# A minibinder against a Fusobacterium Crp/Fnr regulator

The target was a transcriptional regulator of the Crp/Fnr family from Fusobacterium, or possibly one domain of it. Its site combined a largely hydrophobic helical surface with neighbouring strands and loops. The starting binder had 66 residues and met this site with a sheet and a helix. All structures and binding effects here were model predictions, and experiments might show otherwise.

Target sequence: MIKKEDRIYFEKLFPFWEKLTHQEKNYFIINSRTMTFTKGVDISSSPECFGLTIIKNGKIRVFLTSKEGKELSLFFLETMDIGVLTAQCIYPKLQVSINLHTEEVTEVIVMNPEAFSLMRKRNSEVSDFNMDLIYTRFSEIIEQMETALFVPLSVRLIRYLLKQEKKELIITQEEIARHLGSAREVITRNLKLLQNAGCLQVSRGKIQILSEEKLKTMLD

Starting binder sequence: MRVLYVLSSDKDRAGNPLYLRIEELDDGDRSYRFRFFFNGEEITVDDDEALEVLAFLFAKLYYRNQ

Computed backbone of the complex, before any changes:
Amino acid sequence: MIKKEDRIYFEKLFPFWEKLTHQEKNYFIINSRTMTFTKGVDISSSPECFGLTIIKNGKIRVFLTSKEGKELSLFFLETMDIGVLTAQCIYPKLQVSINLHTEEVTEVIVMNPEAFSLMRKRNSEVSDFNMDLIYTRFSEIIEQMETALFVPLSVRLIRYLLKQEKKELIITQEEIARHLGSAREVITRNLKLLQNAGCLQVSRGKIQILSEEKLKTMLD
Amino acid sequence: MRVLYVLSSDKDRAGNPLYLRIEELDDGDRSYRFRFFFNGEEITVDDDEALEVLAFLFAKLYYRNQ
């Protein structure tokens, strides 16, 4: 059961909340709990199945790991995002692991997966919300998939840098490599090319964007 | 049945043909399934399993194209 002060997250994040009966609202409240994780925790190794999950604050990276240990980020769950985190509970026969890693201190509200399943069956607003959530995550994975299959790394790196919408990025080259599913050495080489072209300057743990316009012209 | 996504290519970056199709099946009573066609293979799963199957297919494609 979640605390009274945390119930505002249901009101803010669930478009169906005010259409629920008092009994339905209580059902969400009773079957949900708060959890807190420190930075750097691998949640996906837990035997416990996390159903519907609200990020109160923090950041979870959802990613794949290759047999050689290379990582590819699929998407992030950030403050005020909602996800369904059931990967390890349902498909132990899959040969690919979907991993969940806290990128910072992260507080979540989790709903029992069986309870959420019941609500989807009984309430069309909850069912529609679940389907919209699935469509959103599909779109994110598909975009990442198309990019990885058809877009060269140099282009993906430039797009990543521009998407941050900052002139100064506090990020390591190893972190960029994980986000783009590449080796650190390849990211270093590509950043050096961009630095030599006058687009940016690399220093320890930091990238200074010198010209967004030059970065954009490099995509042509 | 509703088609959500189709990807068809003669060659991906690894030079292999690629076909992916995702369909939504409405079984009534707010029960949904998703059907994935992937290069001649077919998998049908419940809505709570669909994200994992898509991620699995992406992983297969990604590591093939490295």

Each candidate introduced one or two mutations into the parent sequence, the best binder design up to that point, and was compared with it.

## The binder's helix and the surface beneath it

In summary, Ile22Tyr/Phe58Ala was a large predicted setback. The binder's Phe58, in the helix, had lain among the target's Leu72, Leu74, Ile141, Gln144, Met145 and Ala148, while Ile22, in the second strand, only grazed the target's Phe138 and Ile142. The variant could not be placed reliably. Removing the ring plausibly left a hydrophobic hollow unfilled, although the larger tyrosine may also have contributed.

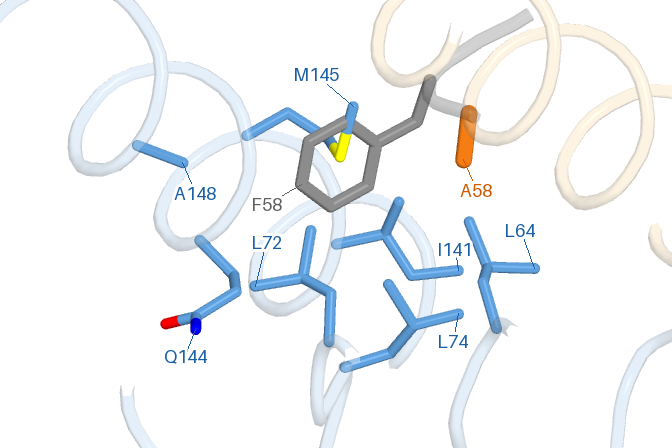
Phe58Ala near the target's Leu72, Leu74, Ile141 and Met145, with the old side chain in gray, the new one in orange and target residues in blue. Throughout, dashed lines are the polar contacts of just the one model drawn; the text goes by what most predictions agree on, which may be fewer bonds.

Taken together, Glu52Asn/Tyr62Trp appeared to favor binding in the model, and the candidate became the parent sequence. In the binder's helix, Glu52 had hydrogen-bonded to the target's Thr86 and the backbone of Ala87. The shorter, neutral asparagine bonded to the backbone of the target's Cys89 instead. Tryptophan gave up the tyrosine's hydrogen bond to the target's Gly181 backbone and its contact with Ala148, but spread across Lys70, Glu71, Leu72 and Gly181. A broader ring may have suited this surface, though neither mutation was tested alone.

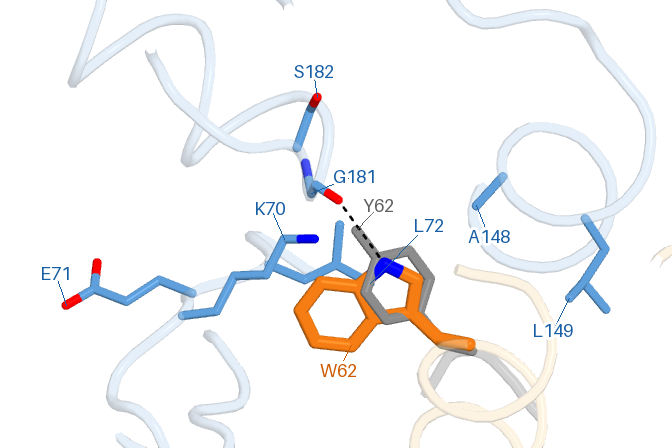
Tyr62Trp beside the target's Lys70, Glu71, Leu72 and Gly181.

With Phe58Trp, the target was predicted to be held far more weakly. Tryptophan kept the phenylalanine's neighbours and also reached the target's Ile141, while the binder's Leu51 lost touch with the target's Phe138. The larger ring may have wedged the helix out of position. Together with the alanine candidate, this suggested a pocket sized for phenylalanine.

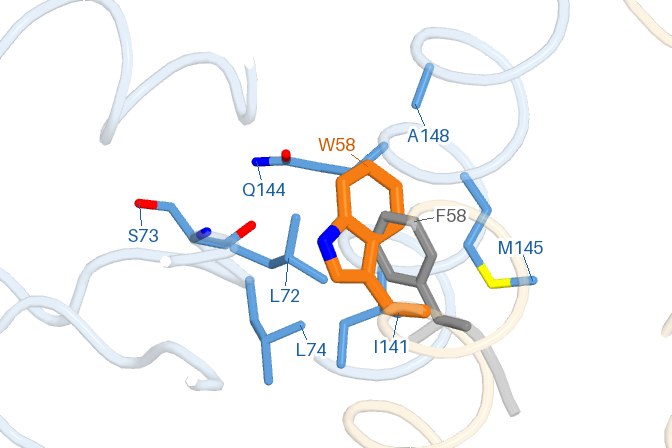
Phe58Trp among the target's Leu72, Leu74, Ile141, Gln144, Met145 and Ala148.

Phe36Ala/Leu51Phe was flagged for a large predicted affinity loss. The binder's Phe36, in the third strand, had only brushed the target's Phe138, and alanine made no lasting contact. In the helix, Leu51 had rested against the target's Arg137 and Phe138, whereas phenylalanine met Arg137 and Val84. Both mutations thus withdrew from the target's Phe138. Thinner packing around that ring was a possible cause, but the two effects could not be separated.

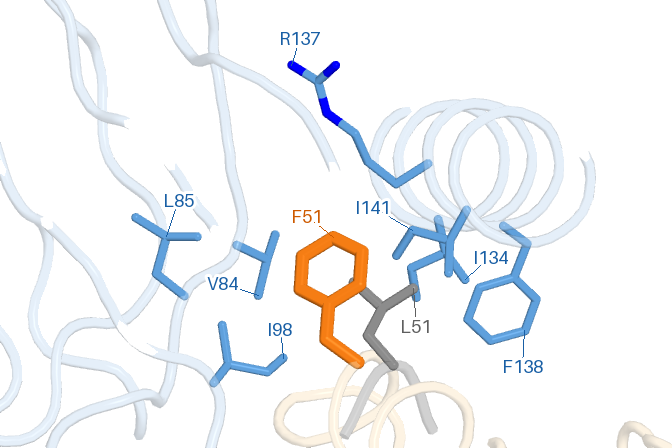
Leu51Phe near the target's Val84, Arg137 and Phe138.

## The first strand and the helix's C-terminal end

For binding to the target, Leu4Asp was predicted to be strongly detrimental. The binder's Leu4, in the first strand, had sat against the target's Tyr135 and Phe138, and with aspartate the model found no dependable arrangement of the complex. Burying a carboxylate against aromatic rings costs hydration and offers little in return, which probably explained the result.

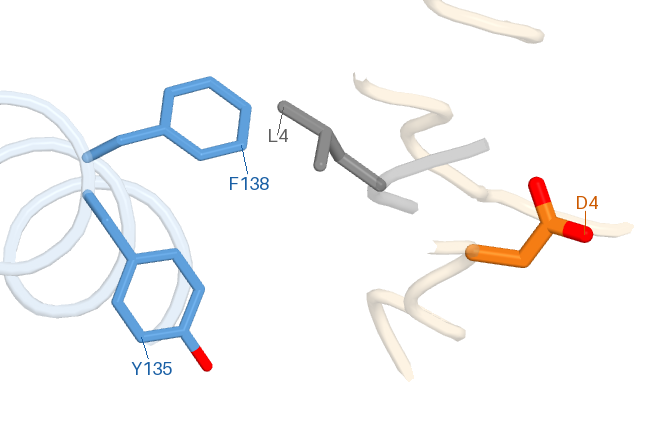
Leu4Asp beside the target's Tyr135 and Phe138.

The Tyr63Asp variant, modelled with the target, was seemingly a stronger binder and became the parent sequence. Near the end of the binder's helix, tyrosine had touched the target's Ser66 and hydrogen-bonded to the backbone of Thr65. Aspartate stayed against the target's Ser66, added contact with Lys67 and bonded to that lysine's backbone. A small acidic side chain likely suited this polar edge, although no salt bridge was seen.

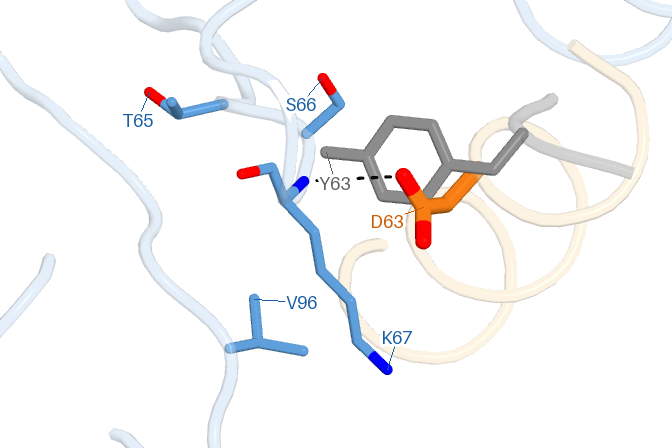
Tyr63Asp beside the target's Thr65, Ser66 and Lys67.

The verdict on Tyr5Glu/Leu51Phe was a large computed setback. The binder's Tyr5, in the first strand, had covered the target's Ile142, Met145 and Glu146 and hydrogen-bonded to the last. The binder's Leu51 had met the target's Ile134, Arg137 and Phe138. No trustworthy complex emerged for the variant. Glutamate would have removed a ring and brought like charges together, while phenylalanine may have been too bulky, so either could have been responsible.

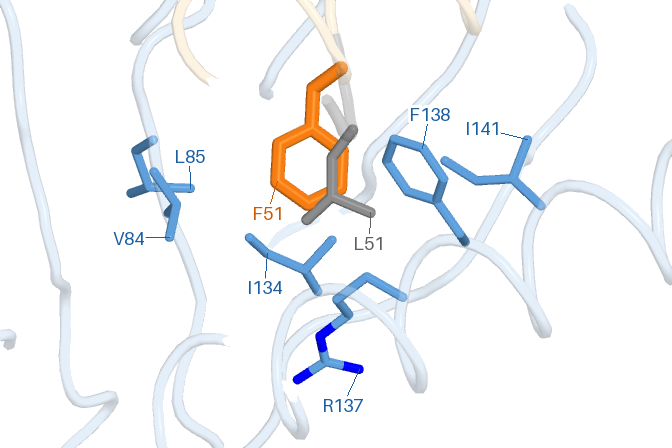
Leu51Phe near the target's Val84, Ile134, Arg137 and Phe138.

As a pair, Tyr5Glu/Leu20Glu appeared to disfavor binding strongly in the model. The binder's Tyr5 and its second-strand neighbour Leu20 had both contacted the target's Met145, and neither glutamate kept a stable contact. The binder's Arg2 and Leu7 also lost their respective partners, the target's Tyr135 and Phe150. New contacts elsewhere suggested that the sheet had shifted, perhaps to keep the added charges off a hydrophobic patch.

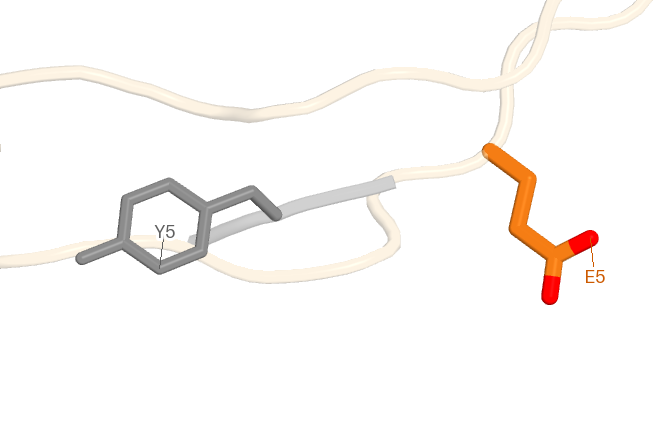
Tyr5Glu, with the old binder laid onto the new pose and no target residue close enough to be drawn.

## The polar rim and nearby packing

With Ser31Glu/Gln66Ser, the target was expected to be held about equally tightly, and the parent sequence stayed. In the binder's third strand, Ser31 had hardly reached the target, whereas glutamate formed a salt bridge with the target's Lys121. At the binder's C-terminus, serine lost the glutamine's hydrogen bond to the target's Lys70. The binder's Asp48 also lost a salt bridge to the target's Arg120, so gains and losses may have cancelled.

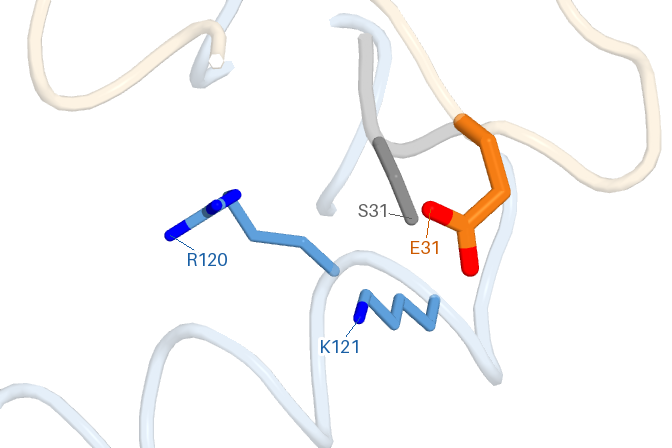
Ser31Glu beside the target's Arg120 and Lys121.

Phe56Gln drew a flag for a large predicted loss of affinity. In the binder's helix, phenylalanine had leaned on the target's Leu94 and Val96. Glutamine kept these contacts, added others and hydrogen-bonded to the target's backbone at Cys89 and Tyr91. Across the interface, however, the binder's Arg2 lost its bond to the target's Tyr135, and the binder's Tyr5 lost its hold on the target's Met145 and Glu146. In this parent sequence, the local gain apparently came at the first strand's expense.

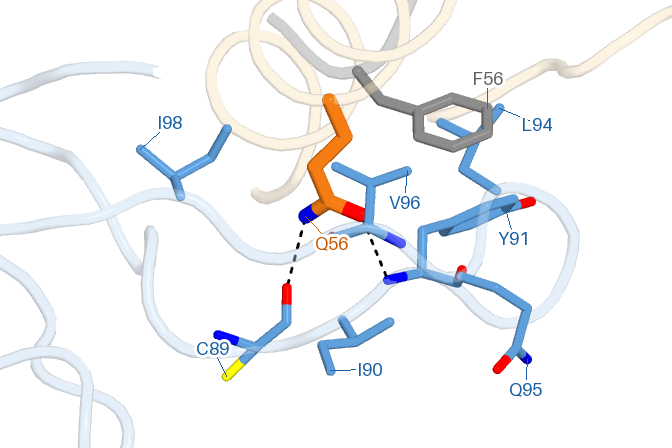
Phe56Gln among the target's Cys89, Tyr91, Leu94, Val96 and Ile98.

Arg30Glu was computed to be highly detrimental to binding. From a binder loop, Arg30 had rested against the target's Lys121 and Ser124, bonding to the Lys121 backbone and, through its own backbone, to Arg120. The variant's placement was uncertain. Glutamate cannot donate side-chain hydrogen bonds as arginine does, which may have mattered more than any attraction to the basic residues nearby.

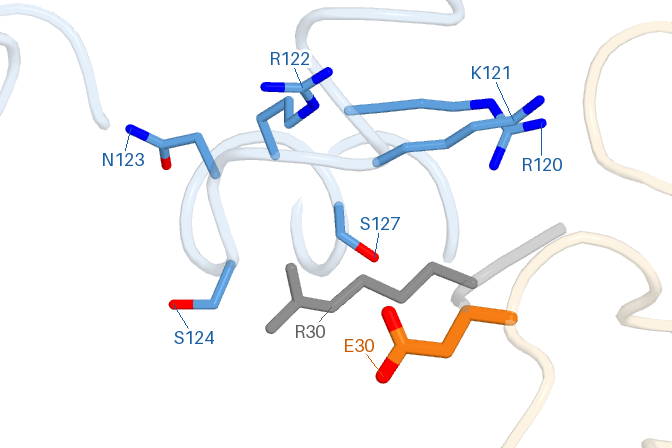
Arg30Glu near the target's Arg120, Lys121 and Ser124, with the variant laid onto the earlier design's pose.

The modelled Leu7Phe/Glu24His variant was seemingly a weaker binder. In the first strand, phenylalanine contacted the target's Phe150 as leucine had. In the second, histidine kept the glutamate's contact with the target's Met131 and its hydrogen bond to Tyr135, but no longer lay against that ring. These modest changes did not clearly explain the decline.

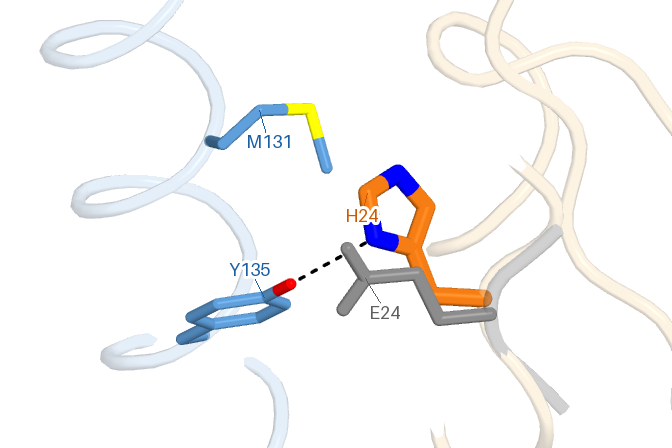
Glu24His beside the target's Met131 and Tyr135.

In brief, Asp29Val/Phe34Tyr was a predicted setback. The binder's loop residue Asp29 had only skimmed the target's Lys121, and valine made no steady contact. In the third strand, tyrosine kept the phenylalanine's contacts with the target's Ile134 and Phe138 but lost Met131. The binder's Arg2 and Glu24 both lost hydrogen bonds to the target's Tyr135. The added hydroxyl may have disturbed this patch, though the loop mutation could also have been the cause.

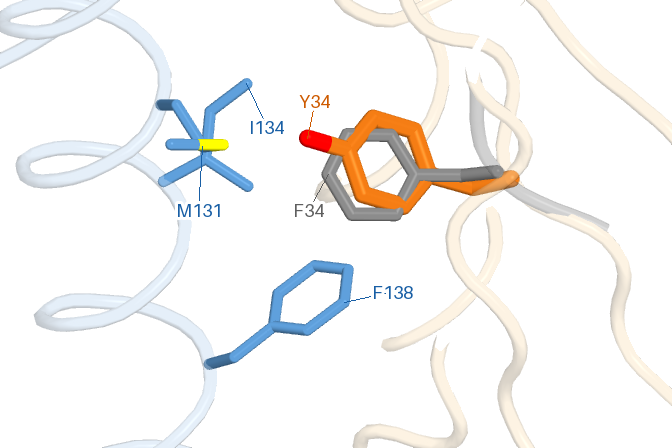
Phe34Tyr near the target's Met131, Ile134 and Phe138.

Taken on its own, Asp29Glu appeared to strongly disfavor binding in the model. It preserved the charge at a position with only glancing contact to the target's Lys121, yet no reliable complex was obtained. The contacts did not explain this. Aspartate often stabilizes turns, so both replacements at this position may have unsettled the binder's loop.

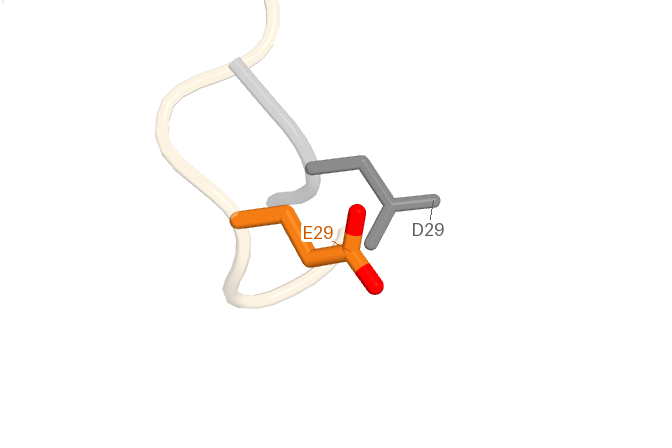
Asp29Glu, with no target residue close enough to be drawn.

## The helix's N-terminal half

With Leu51Val/Phe56Gln, the target was predicted to be held more tightly, and the candidate became the parent sequence. Valine kept the leucine's contacts with the target's Ile134, Arg137 and Phe138. Glutamine again bonded to the target's backbone at Cys89 and Tyr91, but this time the first strand kept its contacts. Since Phe56Gln alone had fared far worse in the same parent, valine made the difference in this pairing, perhaps by giving the helix room to settle. Valine was never tested without the glutamine.

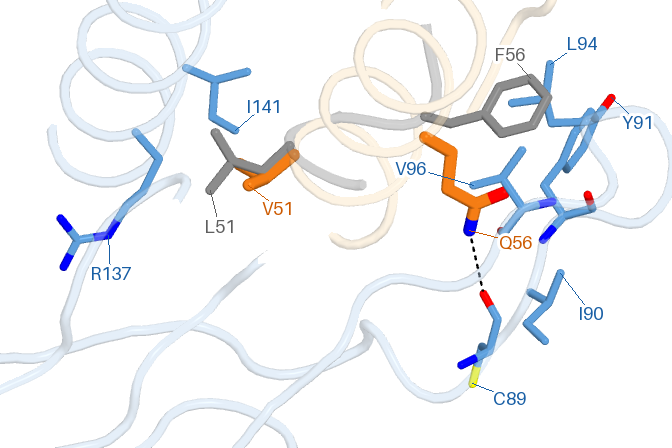
Leu51Val/Phe56Gln near the target's Cys89, Tyr91, Leu94, Arg137 and Ile141.

Asp47Ser/Ala55Lys was flagged for a large modelled affinity loss. At the start of the binder's helix, Asp47 had formed a salt bridge with the target's Arg120 and a hydrogen bond with Asn130. The binder's Ala55 had sat against the target's Ile98. The variant could not be positioned with confidence. Serine removed a charge pair and lysine put a long, charged chain at a hydrophobic spot, so either was a plausible cause.

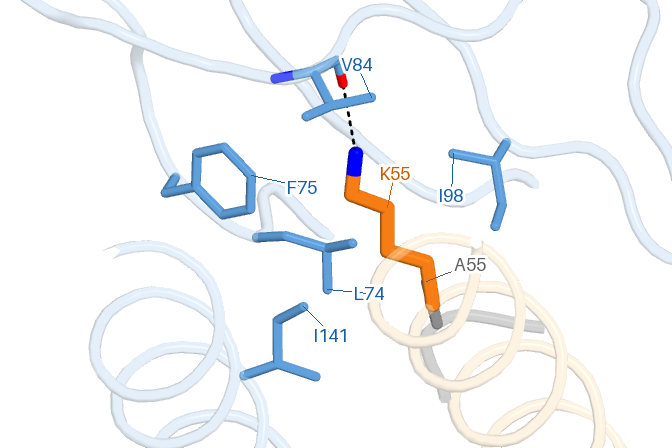
Ala55Lys near the target's Leu74, Val84, Ile98 and Ile141.

For binding, Asp48Asn was predicted to be roughly neutral, and the parent sequence stayed. Early in the binder's helix, Asp48 had made only marginal contact with the target's Thr86 and Arg120, while asparagine hydrogen-bonded to Arg120. The position apparently accepted either polar side chain.

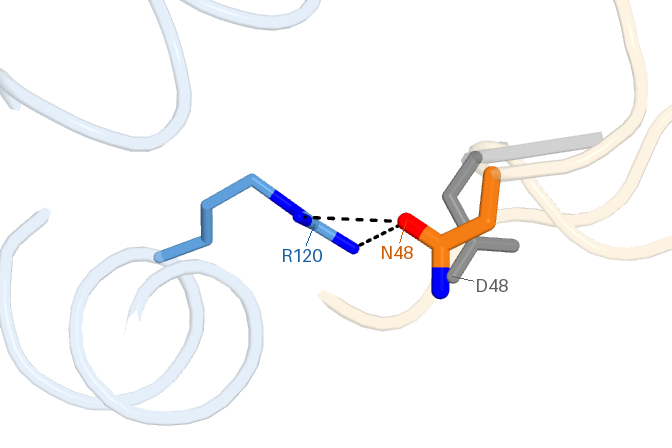
Asp48Asn beside the target's Arg120.

## The interface as a whole

The best design carried Leu51Val/Glu52Asn/Phe56Gln/Tyr62Trp/Tyr63Asp, all in the helix. It was predicted to bind far better than the starting design, with a confidently modelled interface.

Final binder sequence: MRVLYVLSSDKDRAGNPLYLRIEELDDGDRSYRFRFFFNGEEITVDDDEAVNVLAQLFAKLWDRNQ

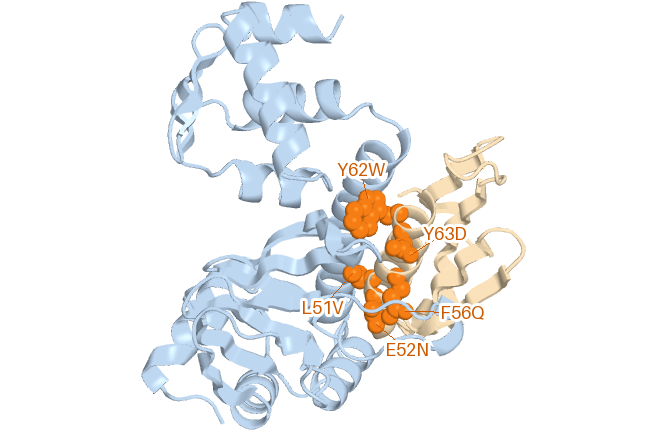
The whole final complex, with the target in pale blue, the binder in pale orange and side chains that differ from the start as orange spheres.

The predictions favored a well-fitted hydrophobic centre. The binder's Phe58 filled the pocket by the target's Leu72, Leu74 and Met145, and Leu4 covered the target's Phe138. Paired mutations gave less direct support for keeping the binder's Tyr5, Leu20, Phe34, Phe36 and Ala55 against the surrounding nonpolar surface.

Around that centre, they favored side chains that hydrogen-bonded to the target's backbone: the binder's Arg30, Asn52, Asp63 and Gln56, the last only alongside the smaller Val51. The broad ring of the binder's Trp62 and the salt bridge from its Asp47 to the target's Arg120 also belonged to the preferred arrangement, though neither was tested alone.

The predictions argued against acidic residues on the sheet's hydrophobic face, against changing the binder's Asp29 or Arg30, and against extra bulk at position 58 and probably at 51 and 55. Added polar contacts at binder positions 31 and 48 brought no clear predicted gain, and new bonds were a poor trade when the first strand lost its grip.